User: The target is a tail protein from Synergistales, possibly just one domain of it, and the binder is a 69-residue minibinder.

Target: MARTKSYEIGACRIFFKRSGVGSEVDLGYTSNGVSIKVTVETQEIEVDQIIEPVDEIVTKRVITISAPLTDFSMANMQLAFPGATLVTDAGDPNKQKLVISSVAGSSVRDNEGELRVHPIDKAASDKSKDFFFPCAAPLSTDIEISYTKNGLRTLPIEFKAYPSEETATEGQTIIYGDPTATIGG

Starting binder: SDYVTLKLKFESAEEAADMLIELLEFLYENDPDVGGPVKEVLDWDPEDNTLTVIMSAEMAERFRRRFNQ

This is the structural model for those sequences.
Amino acid sequence: MARTKSYEIGACRIFFKRSGVGSEVDLGYTSNGVSIKVTVETQEIEVDQIIEPVDEIVTKRVITISAPLTDFSMANMQLAFPGATLVTDAGDPNKQKLVISSVAGSSVRDNEGELRVHPIDKAASDKSKDFFFPCAAPLSTDIEISYTKNGLRTLPIEFKAYPSEETATEGQTIIYGDPTATIGG
Amino acid sequence: SDYVTLKLKFESAEEAADMLIELLEFLYENDPDVGGPVKEVLDWDPEDNTLTVIMSAEMAERFRRRFNQ
Repeated sequence: MARTKSYEIGACRIFFKRSGVGSEVDLGYTSNGVSIKVTVETQEIEVDQIIEPVDEIVTKRVITISAPLTDFSMANMQLAFPGATLVTDAGDPNKQKLVISSVAGSSVRDNEGELRVHPIDKAASDKSKDFFFPCAAPLSTDIEISYTKNGLRTLPIEFKAYPSEETATEGQTIIYGDPTATIGG
Repeated sequence: SDYVTLKLKFESAEEAADMLIELLEFLYENDPDVGGPVKEVLDWDPEDNTLTVIMSAEMAERFRRRFNQ
């Protein structure tokens, strides 16, 4: 059995800094709100020949961030399809292709990074209402590209949040506010 | 101290997940809209149904009144 609860943040700008890469990348605006979803999966335990379940165990706890991006850039498409390769022509930077391959057994966390969700009603430098995920990885899950009455398409990118393994943020999954803030004396 | 650590233990994973979602909403709605270094940390331990929250003492008092903690 799976149960999901979610919090809708509203329209945001999304920033992602892949581990081992020098800077944040601005993924652009969302068409609808960003949601933080918590999913809990359980398995019923039945002992002896009683039909009724006697107990439940938790088999999965997942925190996901759903971001319906409005920009279908090659960079955003590459995030939506983890493991895809972006190829840019050496002579013409406007000539690009994205090669999407099925690679069985690849780790989701190979593409992990720091995810920052910035509400659009705050100035770019005002991070006081940001949600920051020190360890998030993009998922290649149910990608649905839709067209609206206004012609707007969305690229639904999902991230899975993990507890950080970095010393400075060890065990932290979600940070609200400016992640560079320190508790000052 | 300006900051406190709250450890919230629940009887089930579902109760912990519900509180985590309510806590995210609470922090967003009740944090002052002034550029300050307020940092709230949310750590969800799925192994023992515990949420660990680091927040300012003022936010912790507001949290306790809101959720009867």

What is the site like?

Advisor: The binder's first helix lies across target Y7, I36, V38 and F131, while its second strand pairs with target T173 to Y176. A binder loop reaches target R61. All structures and binding outcomes here are computed, not measured.

User: Binder E40 and L42 pair with that target strand, touching Y176 and I174 respectively. Which binds more tightly, the E40D, L42A design or the start?

Advisor: The start, by prediction. The variant has no reliable pose. Shortening both side chains may strip away packing, though their effects can't be separated.

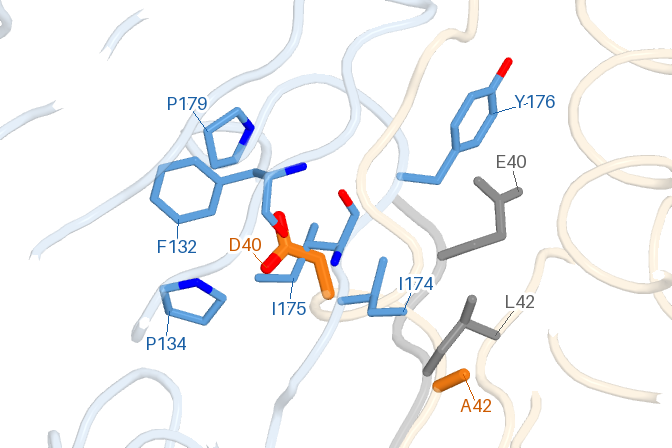
E40D and L42A overlaid on the earlier pose near target I174 and Y176, with old side chains gray, new ones orange and target residues blue. Each close-up shows one of several predicted models, with close polar atoms joined by dashes; the text goes by what most predictions agree on, which may be fewer bonds.

User: Would L42I alone, against target I174, beat the start?

Advisor: Most likely, and by far; it becomes the running best. The local contacts persist, and binder K39 gains hydrogen bonds to target P179 and A181. Isoleucine's beta branching probably steadies the paired strand.

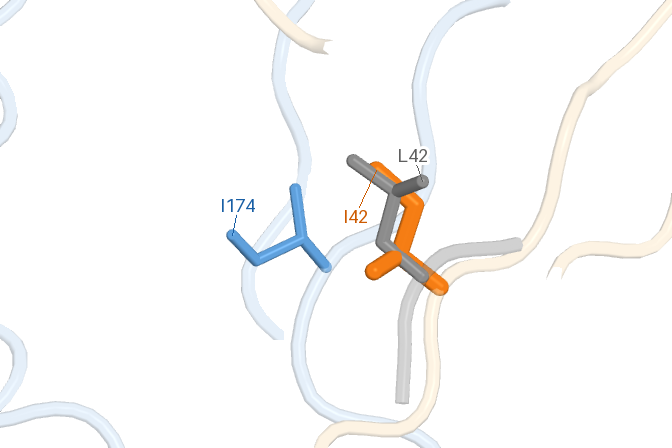
L42I beside target I174.

User: Binder V41 touches target Q172, and binder E47 grazes target R61. Is V41F with E47D stronger than the running best?

Advisor: No, it is predicted to be much weaker, with no dependable pose. The ring may crowd the strand, but E47D could contribute.

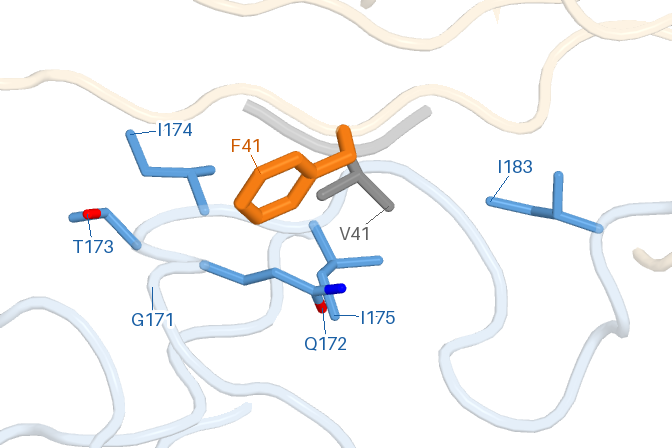
V41F overlaid on the earlier pose near target Q172 and I175.

User: Binder L20 rests on target V38 and I63, and the binder's own V38 bonds to the backbone of target D178. How does L20P with V38L compare?

Advisor: The running best is predicted to bind far more tightly. No convincing pose emerges. Proline disrupts helices, making L20P the likelier cause, though it isn't isolated.

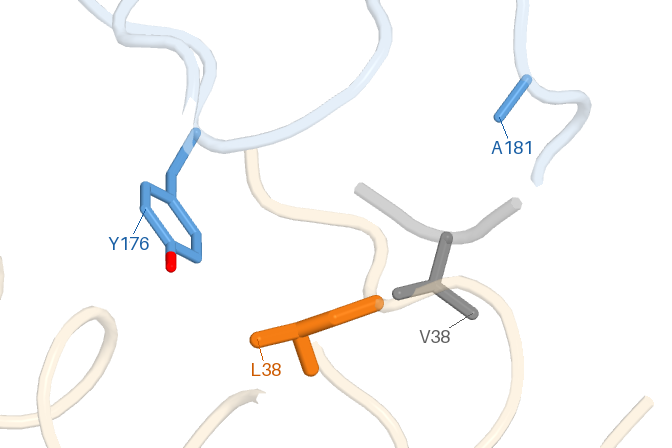
V38L overlaid on the earlier pose near target Y176 and A181.

User: Binder P46 contacts target R61 and hydrogen-bonds to it through the backbone. Would P46E beat the running best?

Advisor: Probably not; it would fall short. Glutamate still touches R61 but loses the bond. Proline's stiffness may matter more here than an opposite charge.

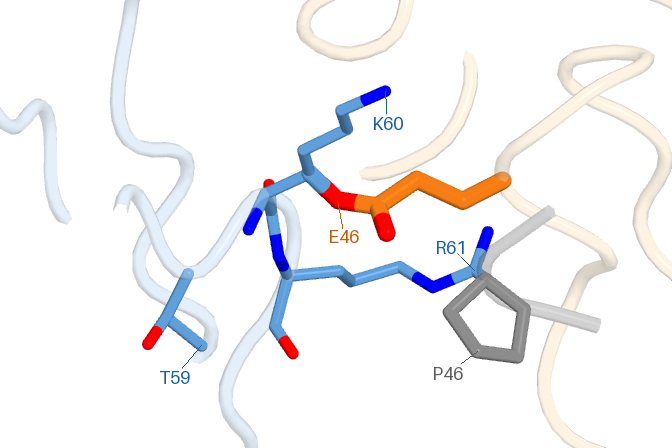
P46E beside target R61.

User: Binder Y28 sits among target Y7, P119, K129, F131 and Y176. Is Y28W stronger?

Advisor: No, weaker in the prediction. Tryptophan reaches target I9 but gives up Y176 and a backbone bond to K129. The larger ring may fit awkwardly.

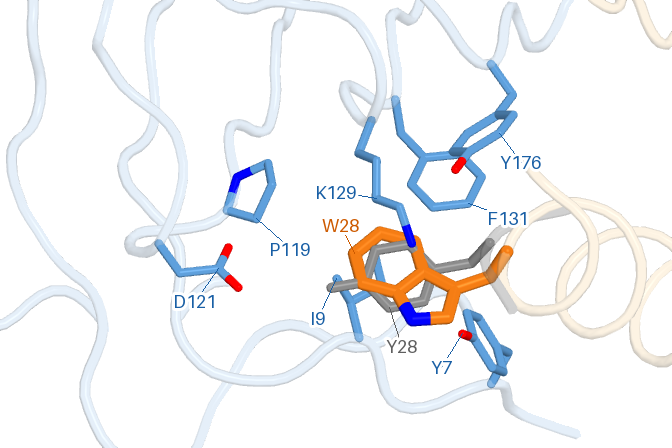
Y28W among target Y7, I9, K129 and F131.

User: Binder V38 has that backbone bond to target D178. Which binds more tightly, V38I or the running best?

Advisor: Neither; the predictions look equivalent. Isoleucine loses the bond and only brushes target Y176 and G177, suggesting the bond is dispensable.

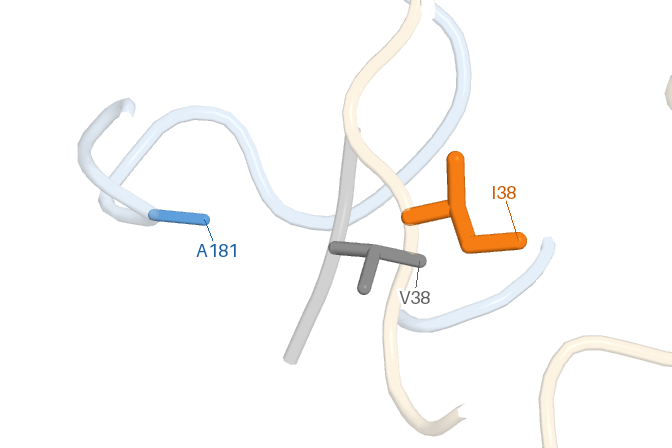
V38I near target A181.

User: Binder E29 has no lasting target contact. Would E29Y beat the running best?

Advisor: Probably not; it is expected to be weaker. Tyrosine just grazes target Y7, and the contacts don't explain the decline.

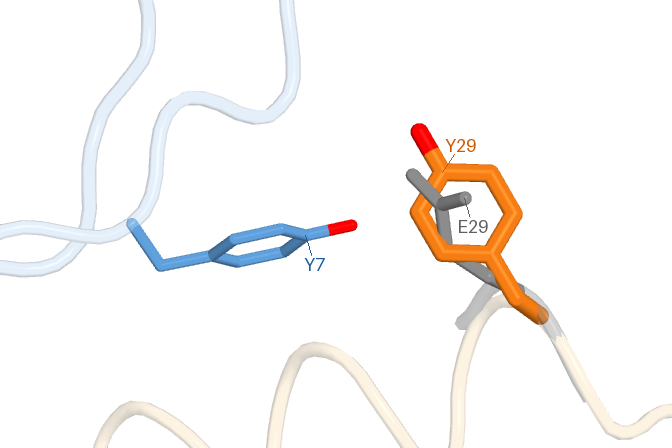
E29Y near target Y7.

User: Binder L27 touches and hydrogen-bonds to target Y176, as P46 does with target R61. Is L27M with P46R stronger?

Advisor: No, far weaker by prediction, and its placement is uncertain. Arginine might loosen the loop and repel R61, although methionine may share the blame.

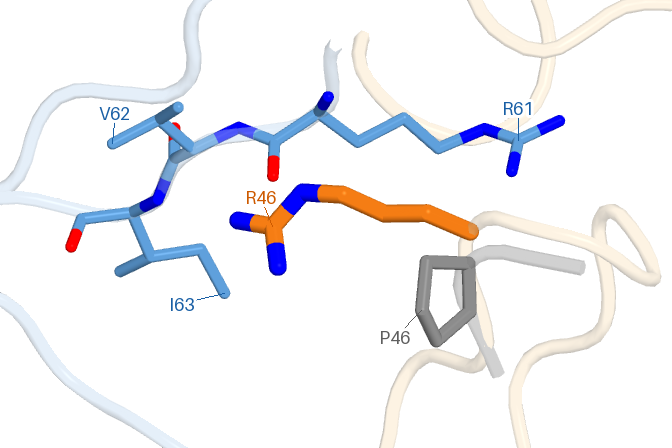
P46R overlaid on the earlier pose near target R61 and I63.

User: Binder E14 forms a salt bridge with target R3, and binder K39 bonds to the backbone of target P179 and A181. How does E14F with K39I compare?

Advisor: They are predicted to be about level. Phenylalanine spreads over target M1, R3, V40 and T42, while isoleucine loses lysine's bonds. New packing may offset the lost polar contacts.

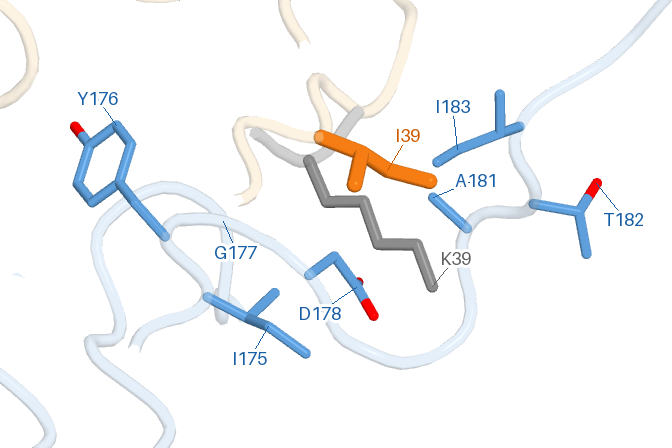
K39I near target I175, Y176 and A181.

User: Binder A17 lies against target V38. Would A17Q beat the running best?

Advisor: Probably not; it would fall far short, with no trustworthy pose. The helix seems to sit too close to this nonpolar surface for a long polar side chain.

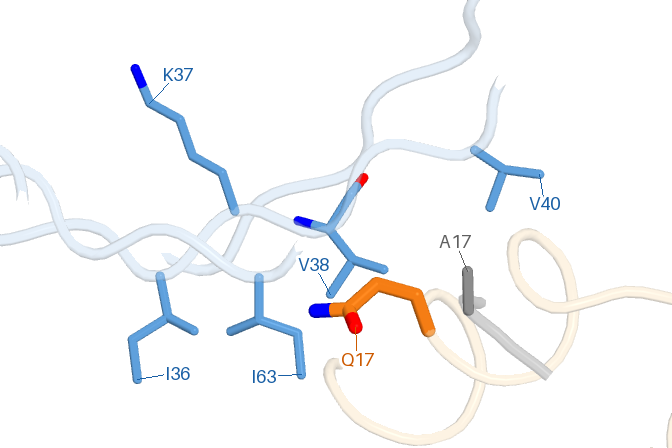
A17Q overlaid on the earlier pose near target V38 and I63.

User: Binder E40 pairs with target Y176, and binder D43 touches target G171 and Q172. Is E40V with D43K stronger?

Advisor: Yes, it is predicted to be stronger and becomes the running best. Both positions keep their contacts, and binder D31 regains packing on Y176. Valine suits strands and lysine may complement nearby target E170, but neither is tested alone.

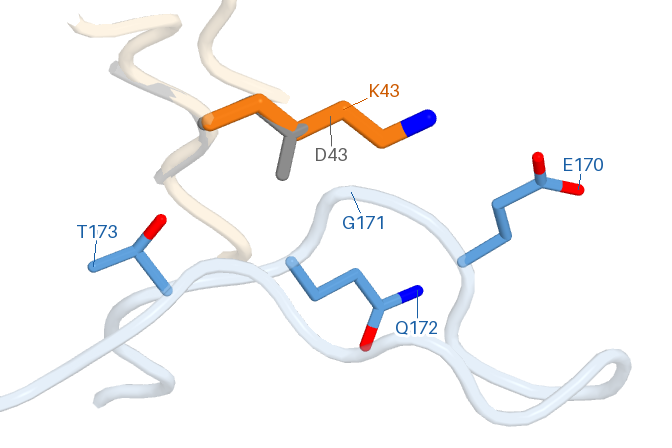
D43K near target E170, G171 and Q172.

User: Binder L24 nestles against target I36, F131 and I174, while K43 meets target G171 and Q172. Which binds more tightly, L24E with K43L or the running best?

Advisor: The running best, by a wide predicted margin. The variant finds no reliable pose. Burying a charge among hydrophobic residues is the likely problem, though K43L may add to it.

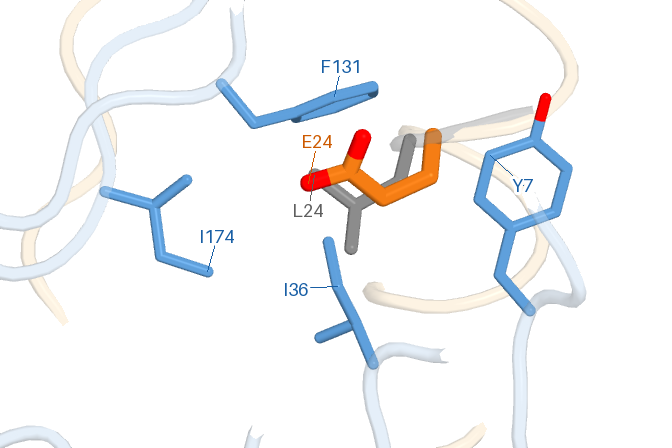
L24E overlaid on the earlier pose among target I36, F131 and I174.

User: Binder Y28 touches target Y7, P119, K129 and F131, and binder V38 contacts target Y176 and D178. Would Y28I with V38I beat the running best?

Advisor: Probably not; they'd be even. I28 touches target Y7, F131 and Y176, I38 keeps Y176, and binder D31 gains a salt bridge to target K129. Position 28 apparently can manage without a ring.

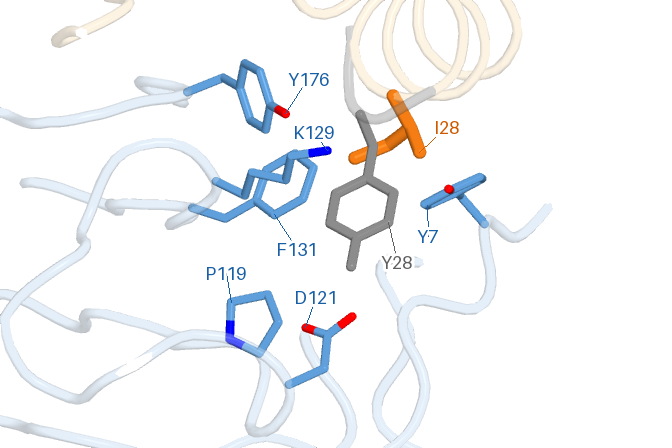
Y28I among target Y7, F131 and Y176.

User: Binder I42 pairs with target T173 and I174. Is I42Y stronger?

Advisor: No, the prediction is much weaker. Only the bond to T173 survives, with both packing and bonding to I174 gone. Tyrosine is probably too bulky to let the strands lie together.

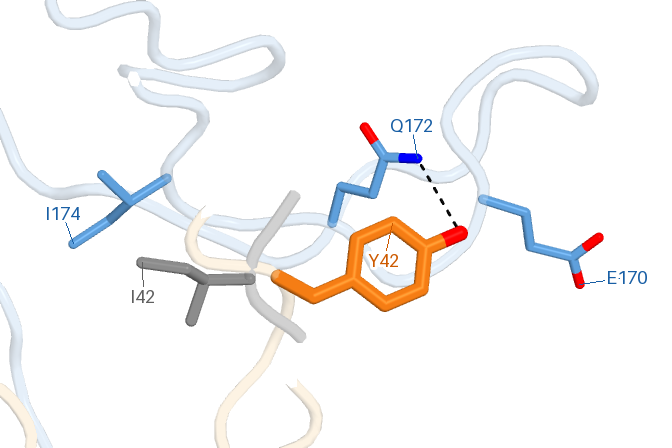
I42Y near target Q172 and I174.

User: Binder D31 hydrogen-bonds to target Y176, and binder V40 rests against the same tyrosine. How does D31L with V40L compare?

Advisor: The running best is expected to bind more tightly. L31 touches target K129 and Y176 without the hydrogen bond, and L40 keeps its backbone pairing but loses its packing. Either loss could matter.

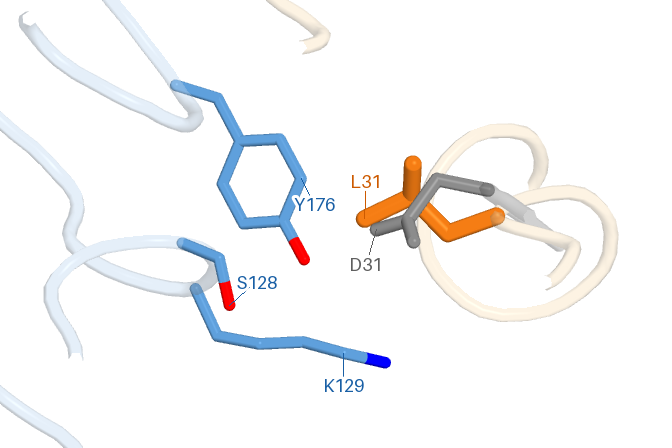
D31L near target K129 and Y176.

User: Binder E25 touches target Y7, and binder L27 contacts and bonds to target Y176. Would E25K with L27I beat the running best?

Advisor: Most likely, yes, and it is carried forward. Both keep their packing; I27 loses the bond, while binder W44 gains one to target T173. The helix may settle differently, but neither substitution can take sole credit.

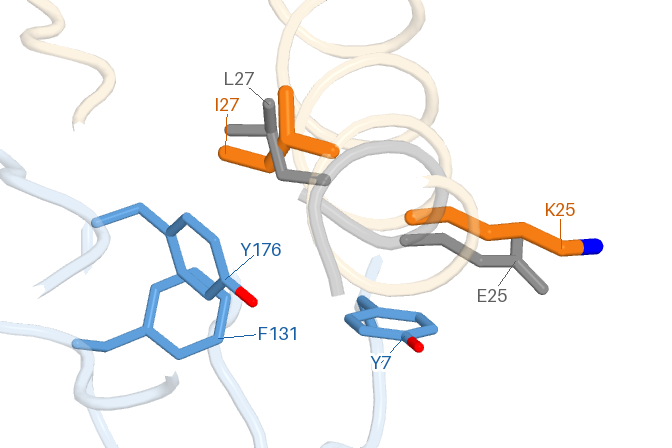
E25K and L27I near target Y7 and Y176.

User: Binder K43 touches target G171 and Q172, and binder I54 grazes target I183. Is K43G with I54A stronger?

Advisor: No, it is predicted to be weaker. Both new residues make only faint contact, and binder Y28 slips off target Y7, P119 and K129. Glycine may loosen the strand, or alanine may weaken the binder's core.

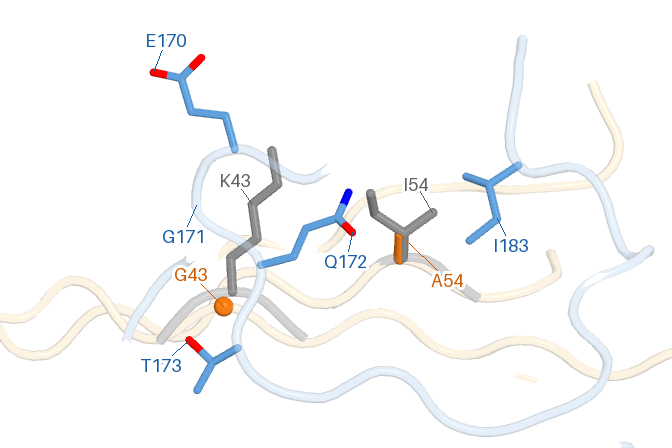
K43G and I54A near target G171, Q172 and I183.

User: Which design is best overall?

Advisor: The one combining L42I, E40V, D43K, E25K and L27I. It has a confidently modelled interface and is predicted to bind far better than the start.

Final binder: SDYVTLKLKFESAEEAADMLIELLKFIYENDPDVGGPVKVVIKWDPEDNTLTVIMSAEMAERFRRRFNQ

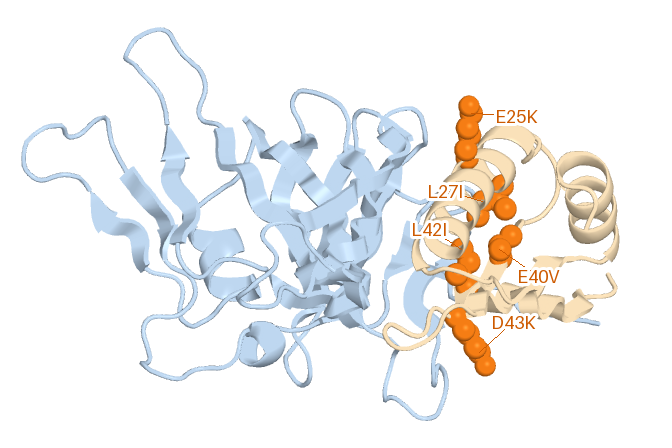
The final complex, with the target pale blue, the binder pale orange and the changed side chains as orange spheres.

User: So what does this target want from a binder?

Advisor: The predictions favor a strand paired with target T173 to Y176, with compact, beta-branched side chains. Isoleucine at binder 42 is the clearest gain, while valine at 40 and lysine at 43 help as a pair.

On the binder's helix, they favor a small residue at 17 and hydrophobic ones at 20 and 24, covering target I36, V38, I63 and I174. Lysine at 25 and isoleucine at 27 help together, and 28 accepts tyrosine or, apparently, isoleucine. The binder's loops do well with D31 bonded to target Y176, and with W44 and P46 beside target R61.

They disfavor large rings at binder 42, tryptophan at 28, glutamine at 17 and replacing P46. On the less certain evidence of paired substitutions, also avoid proline in the helix, charge at 24 and glycine in the pairing strand.